The target was a DUF429 domain-containing protein from Cytophagales, and the binder was a helical minibinder of 85 residues.

Target sequence: MPLQLPPYPIAGLDFGSKLAGTTVLALLSPAGELRLFQSEKKKDADFFLKTLLRQFLPKKVFIDAPLSLPGVYQKLPGYEDFFYRKADRELQAMSPLFLGGLTARAIQLQHKMLPDKVQFIETYPAGWVRFFGANVQRYREKAGPSVHFSEIILDTLPFITRPFECHNWHQADALIALISGLRYENQQHSIYGNSAEGQIVI

Starting binder: GKKLRKKVIDMIDQEDLLELLTVLDDEMYKRGYDVEDSFGDDDDDDDSEYIKIYMKVLMALFEYFEKNGEITKEEIVKIVDKAAQ

The two are predicted to dock like this:
Amino acid sequence: MPLQLPPYPIAGLDFGSKLAGTTVLALLSPAGELRLFQSEKKKDADFFLKTLLRQFLPKKVFIDAPLSLPGVYQKLPGYEDFFYRKADRELQAMSPLFLGGLTARAIQLQHKMLPDKVQFIETYPAGWVRFFGANVQRYREKAGPSVHFSEIILDTLPFITRPFECHNWHQADALIALISGLRYENQQHSIYGNSAEGQIVI
Amino acid sequence: GKKLRKKVIDMIDQEDLLELLTVLDDEMYKRGYDVEDSFGDDDDDDDSEYIKIYMKVLMALFEYFEKNGEITKEEIVKIVDKAAQ
């Protein structure tokens, strides 16, 4: 089923370390315009993101970062796993605890954007690639995404109105997060985890 | 692996834990340890140096918190320094 463009802006977000210059926002307008924004090394990515999100006000941001801690830290009864949520184990994703301050920053960003009515939904680009990205070659290898990666994106998202360049896997992961977001908007997504502890959509 | 005591988990507020994790990552980053360095597809035989040091520090921080009921940034720095050599 081809993915339909939602009638509001949405974004995919590859959420990196604060100063690494690896945070990428892939913003898709309701007119089909795709824009990529990448943070700069040694500059605060949280300030970068808040500025962009307040400027463009996407209705939903599909973020590659945990938005919750394992249920034991939320004092939920019956939860005893100190490192992993159910969603993390189902997708073989890294522990929110091992991600450390990245998890904390993601949760804080979500809270800070609540007054602006920007909804955050957790996604996992590596999971999308595992289940649906058979044509994605050499995922996250040192050479970076091939020229064919843009072709895969355009075949998946035919409503994109202009060509774009994808220069690194952080930009690719933001685009893959956006694809999972479009799957969510089209009710074609999969859900991992549970509502109590946290869910990841792909 | 390291064992966490439920007693420590029950004592710590989730918001305080998130703040502690932020300070920890900042101190690790200052010493050249970035969580993103553990995301690469490197040789299968190597454990991430970040993960090994991070786990040692995290367990030491929880042990300190259990004994003292609180932890300061100064003590976090000392624990990170000891683990990083």

The site on the target combined a hydrophobic stretch, including L69, Y73, F82, F83, M94, L97, F98 and L99, with a more polar loop carrying S17, K18 and T22. All structures and effects on binding here were computed, so they are plausible estimates rather than measurements. Each mutant was made from, and compared with, the best design so far, called the template.

## Mutant 1: Y50->F

With Y50->F, the binder likely ranked below the template. Y50, in binder helix 4, had only grazed target F98, and F50 made no lasting contact. The swap removed just a hydroxyl group, and so faint a contact did not readily explain the loss. The starting design remained the template.

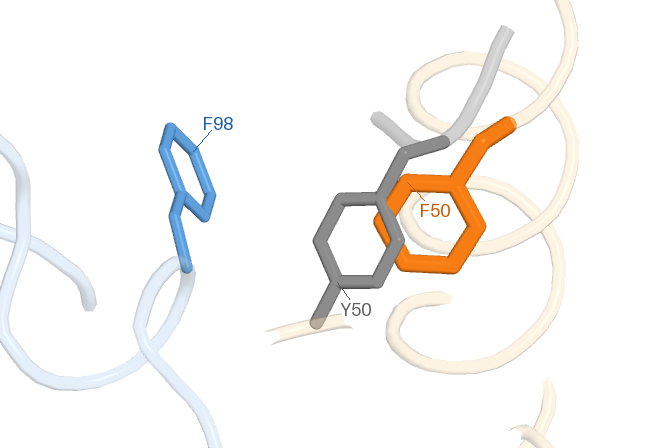
Y50->F beside target F98, with the old side chain gray, the new one orange and target residues blue. In every panel, a dashed line is a polar contact in that particular model; some don't hold up in repeat predictions, and the text doesn't count them.

## Mutant 2: L4->F

The swap under test was L4->F, and the mutant was predicted to bind about as tightly as the template. In helix 1, L4 had rested against target F82, whereas F4 found no stable partner. Binder I12 also lost its backbone hydrogen bond to target K75, while binder L58 gained contact with target F83, perhaps in compensation. The swap was not kept.

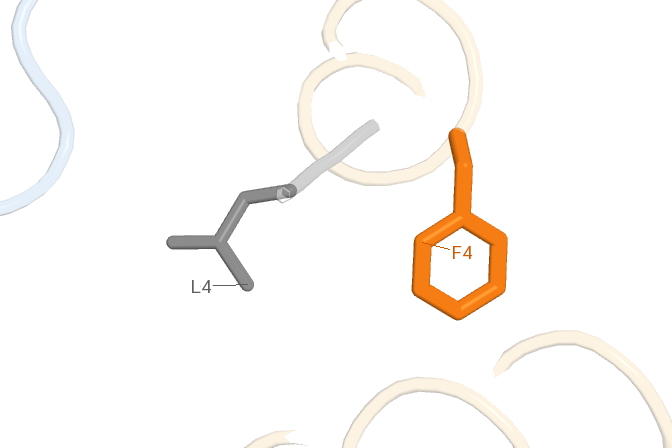
L4->F, with the old binder laid onto the new pose.

## Mutant 3: D10->S

Introducing D10->S left the predicted affinity about unchanged. Both side chains at this helix 1 position merely brushed target K75, which suggested that the aspartate's charge had contributed little despite the nearby lysine. The template retained D10.

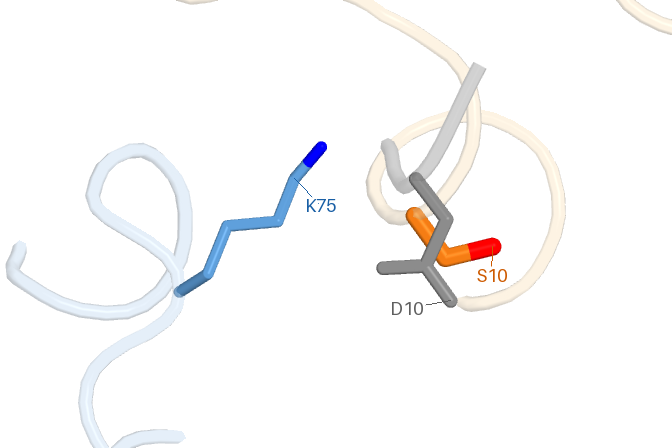
D10->S with target K75.

## Mutant 4: V35->T

The V35->T change hurt modelled binding and was discarded. V35, in helix 3, had leaned on target L99, but T35 did not, and neighbouring binder E36 lost contacts with target G16 and S17. Threonine resembles valine in shape but replaces a methyl with a hydroxyl, probably a poorer match for leucine.

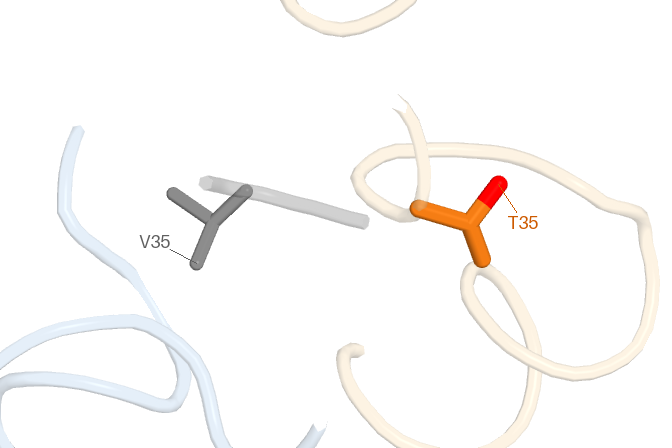
V35->T, with the old binder superimposed on the new pose.

## Mutant 5: L18->F and L21->M

The form carrying L18->F and L21->M was expected to grip the target less tightly. In helix 2, F18 kept the leucine's contacts with target L69, A104 and I107, while M21 kept target L97 and G100 and added T103. The contacts therefore did not explain the decline, and neither swap could be blamed alone. Both leucines stayed.

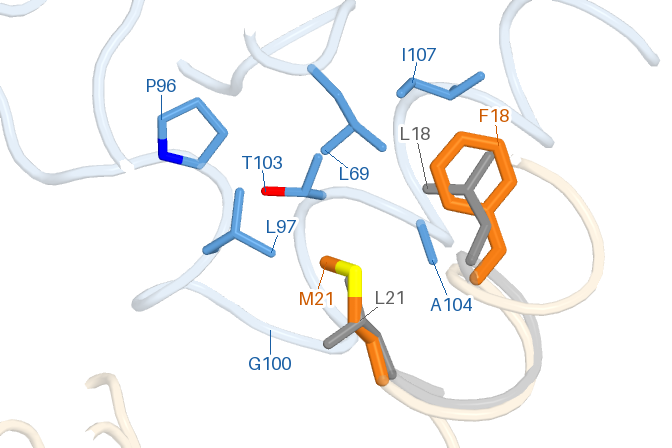
L18->F and L21->M among target L69, L97, G100, T103, A104 and I107.

## Mutant 6: L21->P and F39->I

With L21->P and F39->I, the computed association seemed to deteriorate sharply, and the pair was dropped. Binder L21 had sat against target L97 and G100, and binder F39, in helix 3, against target M94 and L99. The mutant could not be placed reliably on the target. Proline lacks the backbone hydrogen that helices use for bonding and may have distorted helix 2, though its effect was not isolated.

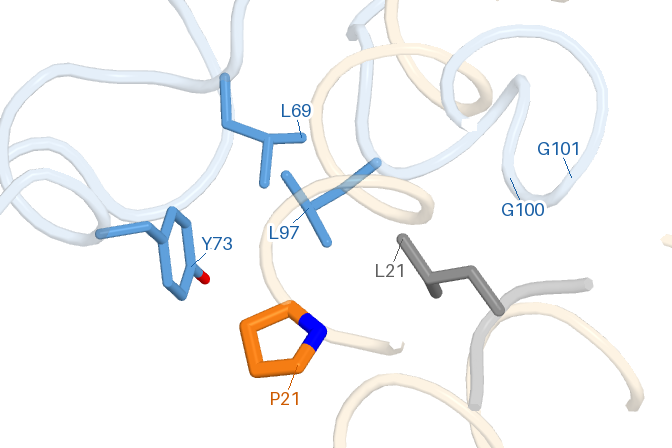
L21->P laid onto the earlier pose, near target L69, Y73, L97, G100 and G101.

## Mutant 7: Y54->Q and L58->K

With Y54->Q and L58->K, the binder likely ranked far below the template, which stood unchanged. In helix 4, Y54 had lain against target L97 and F98 and hydrogen-bonded to the L97 backbone. Q54 kept only F98, and binder M55 lost its own contact with that ring. Where L58 had skimmed target F83 and L97, K58 pressed on L97 and bonded to its backbone. A replacement hydrogen bond apparently could not make up for putting polar side chains on this oily patch.

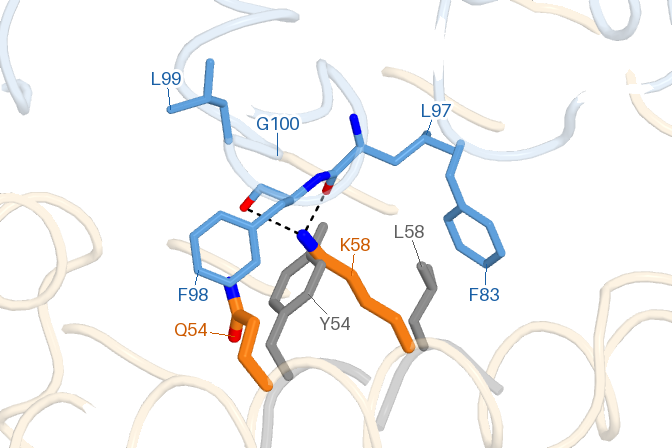
Y54->Q and L58->K with target F83, L97, F98, L99 and G100.

## Mutant 8: K2->E and E36->A

Next came K2->E with E36->A, giving a binder predicted to be looser than the template. Binder position 2 only traded a glancing contact with target F83 for one with F82. In helix 3, E36 had touched target G16 and hydrogen-bonded to target S17 and T22, whereas A36 simply touched S17. The lost hydrogen bonds were the likelier cause, although the swaps were not separated. Neither was retained.

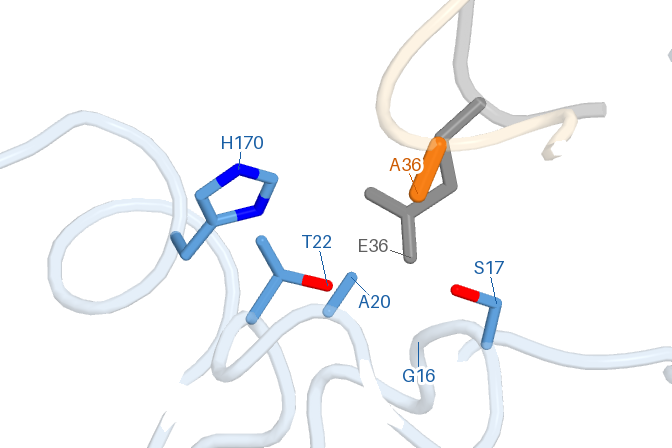
E36->A with target G16, S17, A20, T22 and H170.

## Mutant 9: L17->K and L21->R

Introducing L17->K and L21->R greatly decreased the predicted affinity. These helix 2 leucines had covered target L69, Y73, L97 and G100, and no trustworthy binding arrangement emerged for the mutant. Burying charges against nonpolar surface is costly because they must shed water, which plausibly accounted for the result. The template was left as it was.

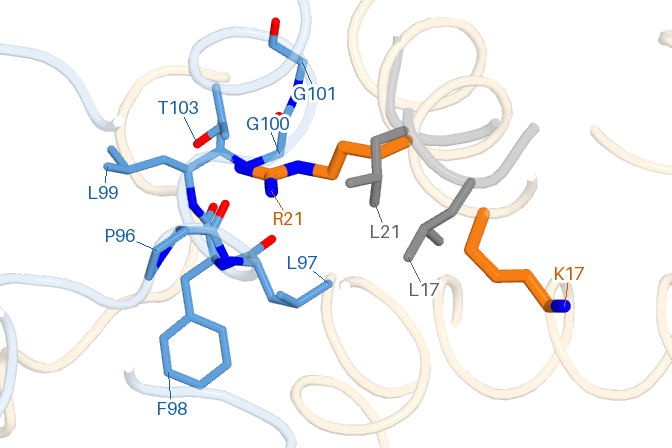
L17->K and L21->R laid onto the earlier pose, near target P96 through G101 and T103.

## Mutant 10: L21->A

The L21->A change hurt computed binding and was set aside. Leucine had fitted against target L97 and G100, while alanine hardly reached target G100, G101 and A104. Alanine suits helices well, so this single swap pointed to a need for hydrophobic bulk here.

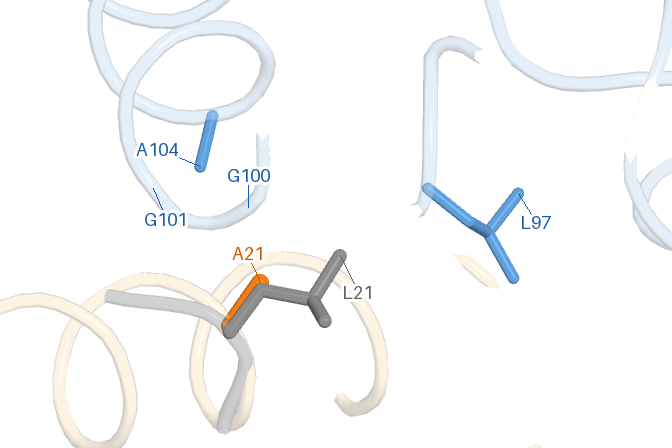
L21->A with target L97, G100, G101 and A104.

## Mutant 11: K2->H and F39->L

The form carrying K2->H and F39->L was predicted to grip the target more tightly. H2 gave up the lysine's faint contact with target F83. Where F39 had nestled against target M94 and L99, L39 lightly touched those residues and target L102 and R140. Binder E36 gained target A20 but lost close packing with G16 and S17. These contacts offered no clear reason for the gain, and neither swap could take sole credit. Both entered the new template.

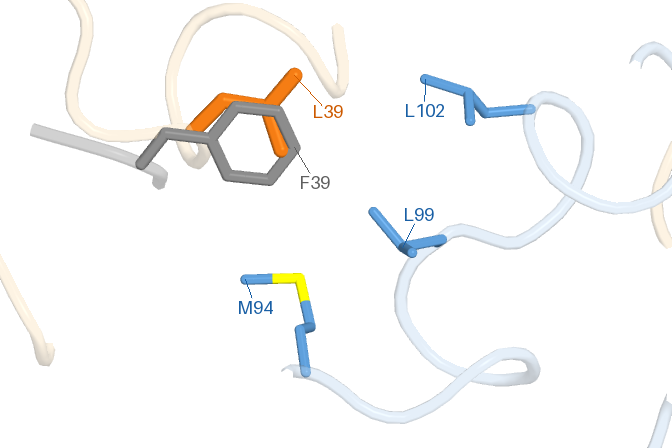
F39->L with target M94, L99 and L102.

## Mutant 12: R5->F

With R5->F, the modelled association seemed to improve greatly. In helix 1, R5 had scarcely met target F82, but F5 settled against target F82, F83 and L97. An uncharged aromatic ring probably suited this hydrophobic cluster much better than arginine had.

Elsewhere, binder H2 gained target F82, binder T22 gained target A104, and binder D26 formed a salt bridge with target K18. Binder I12, L17 and L21 lost their respective links to target K75, L69 and L97. This mutant became the template.

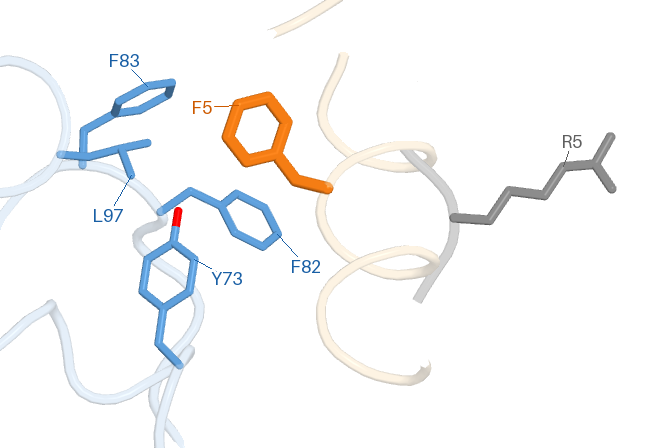
R5->F with target Y73, F82, F83 and L97, the old binder laid onto the new pose.

## Mutant 13: I9->S and D37->Y

With I9->S and D37->Y, the binder likely ranked below the template. I9, in helix 1, had spanned target V72, Y73 and F82. S9 kept only Y73 and added a backbone hydrogen bond to target K75. Binder position 37 had no persistent contact before or after, so lost hydrophobic coverage at position 9 was the simpler explanation, though an indirect effect of Y37 remained possible. Neither swap was carried forward.

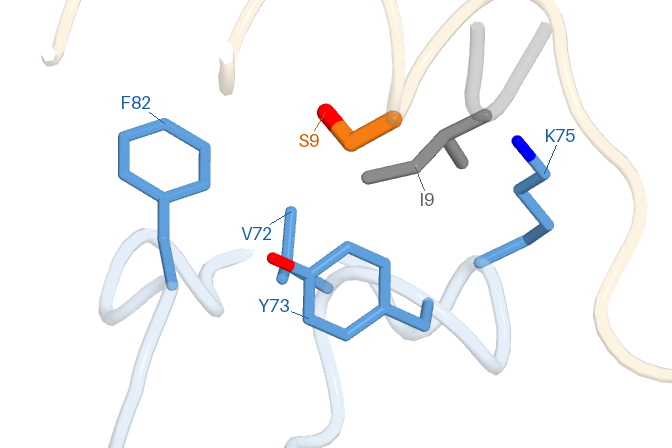
I9->S with target V72, Y73, K75 and F82.

## Mutant 14: Y29->L

Here Y29->L was evaluated, and the mutant was expected to be about as tight a binder as the template. Y29, in helix 2, had rested on target L19 and A20, while L29 just grazed target K18. Binder E36 also shifted from target G16 and S17 toward A20. The tyrosine's contacts thus appeared dispensable, but the template kept Y29.

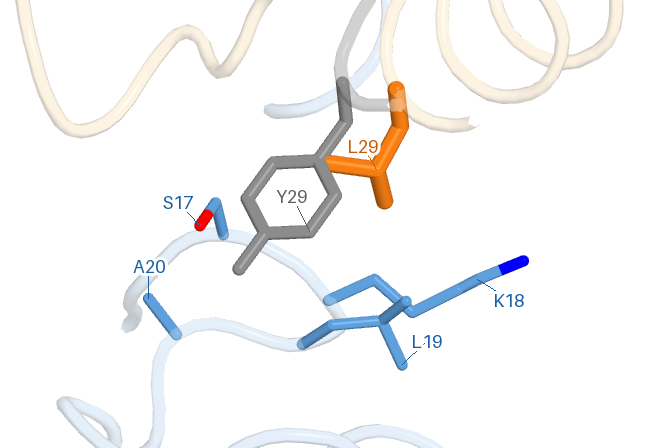
Y29->L with target S17, K18, L19 and A20.

## Mutant 15: I12->T and Y50->E

Introducing I12->T and Y50->E sharply decreased the computed affinity, and both were discarded. In a binder loop, T12 turned a faint contact with target K75 into a backbone hydrogen bond, while E50 lost the tyrosine's light touch on target F98. The binder shifted as a whole. Its E36 gained a salt bridge with target R105, but its T22, D26 and V35 lost target A104, K18 and L99, respectively. Since Y50->F had also hurt, tyrosine may have helped position the binder, although T12 could have shared the blame.

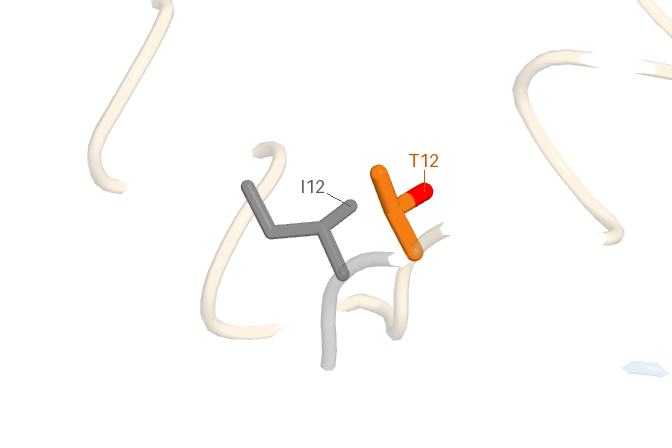
Close-up of I12->T.

## The resulting design

The best design was mutant 12, which carried K2->H, R5->F and F39->L. It was predicted to bind far better than the starting design, and its interface was modelled with confidence.

Final binder: GHKLFKKVIDMIDQEDLLELLTVLDDEMYKRGYDVEDSLGDDDDDDDSEYIKIYMKVLMALFEYFEKNGEITKEEIVKIVDKAAQ

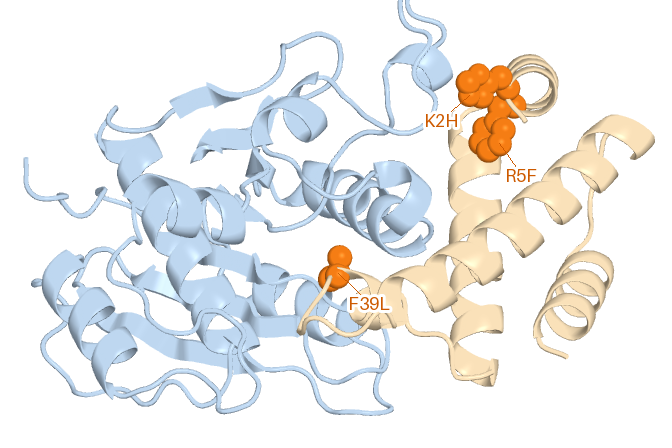
The whole final complex, with the target pale blue, the binder pale orange and side chains that differ from the start as orange spheres.

The predictions favored a binder that covered the target's hydrophobic stretch with nonpolar side chains. The clearest gain came from phenylalanine at binder position 5, facing target F82, F83 and L97. Single swaps also supported leucine at binder position 21, valine at 35 and, for less evident reasons, tyrosine at 50. Paired swaps suggested keeping binder I9, L17, L18 and L58 aliphatic, Y54 aromatic, and E36 available to hydrogen-bond with target S17 and T22. Binder H2 and L39 were favored as a pair, while positions 4, 10 and 29 tolerated the swaps tried.

The predictions argued against proline within helix 2, shrinking binder L21, and placing polar or charged groups against the hydrophobic stretch, even when a new hydrogen bond came with them.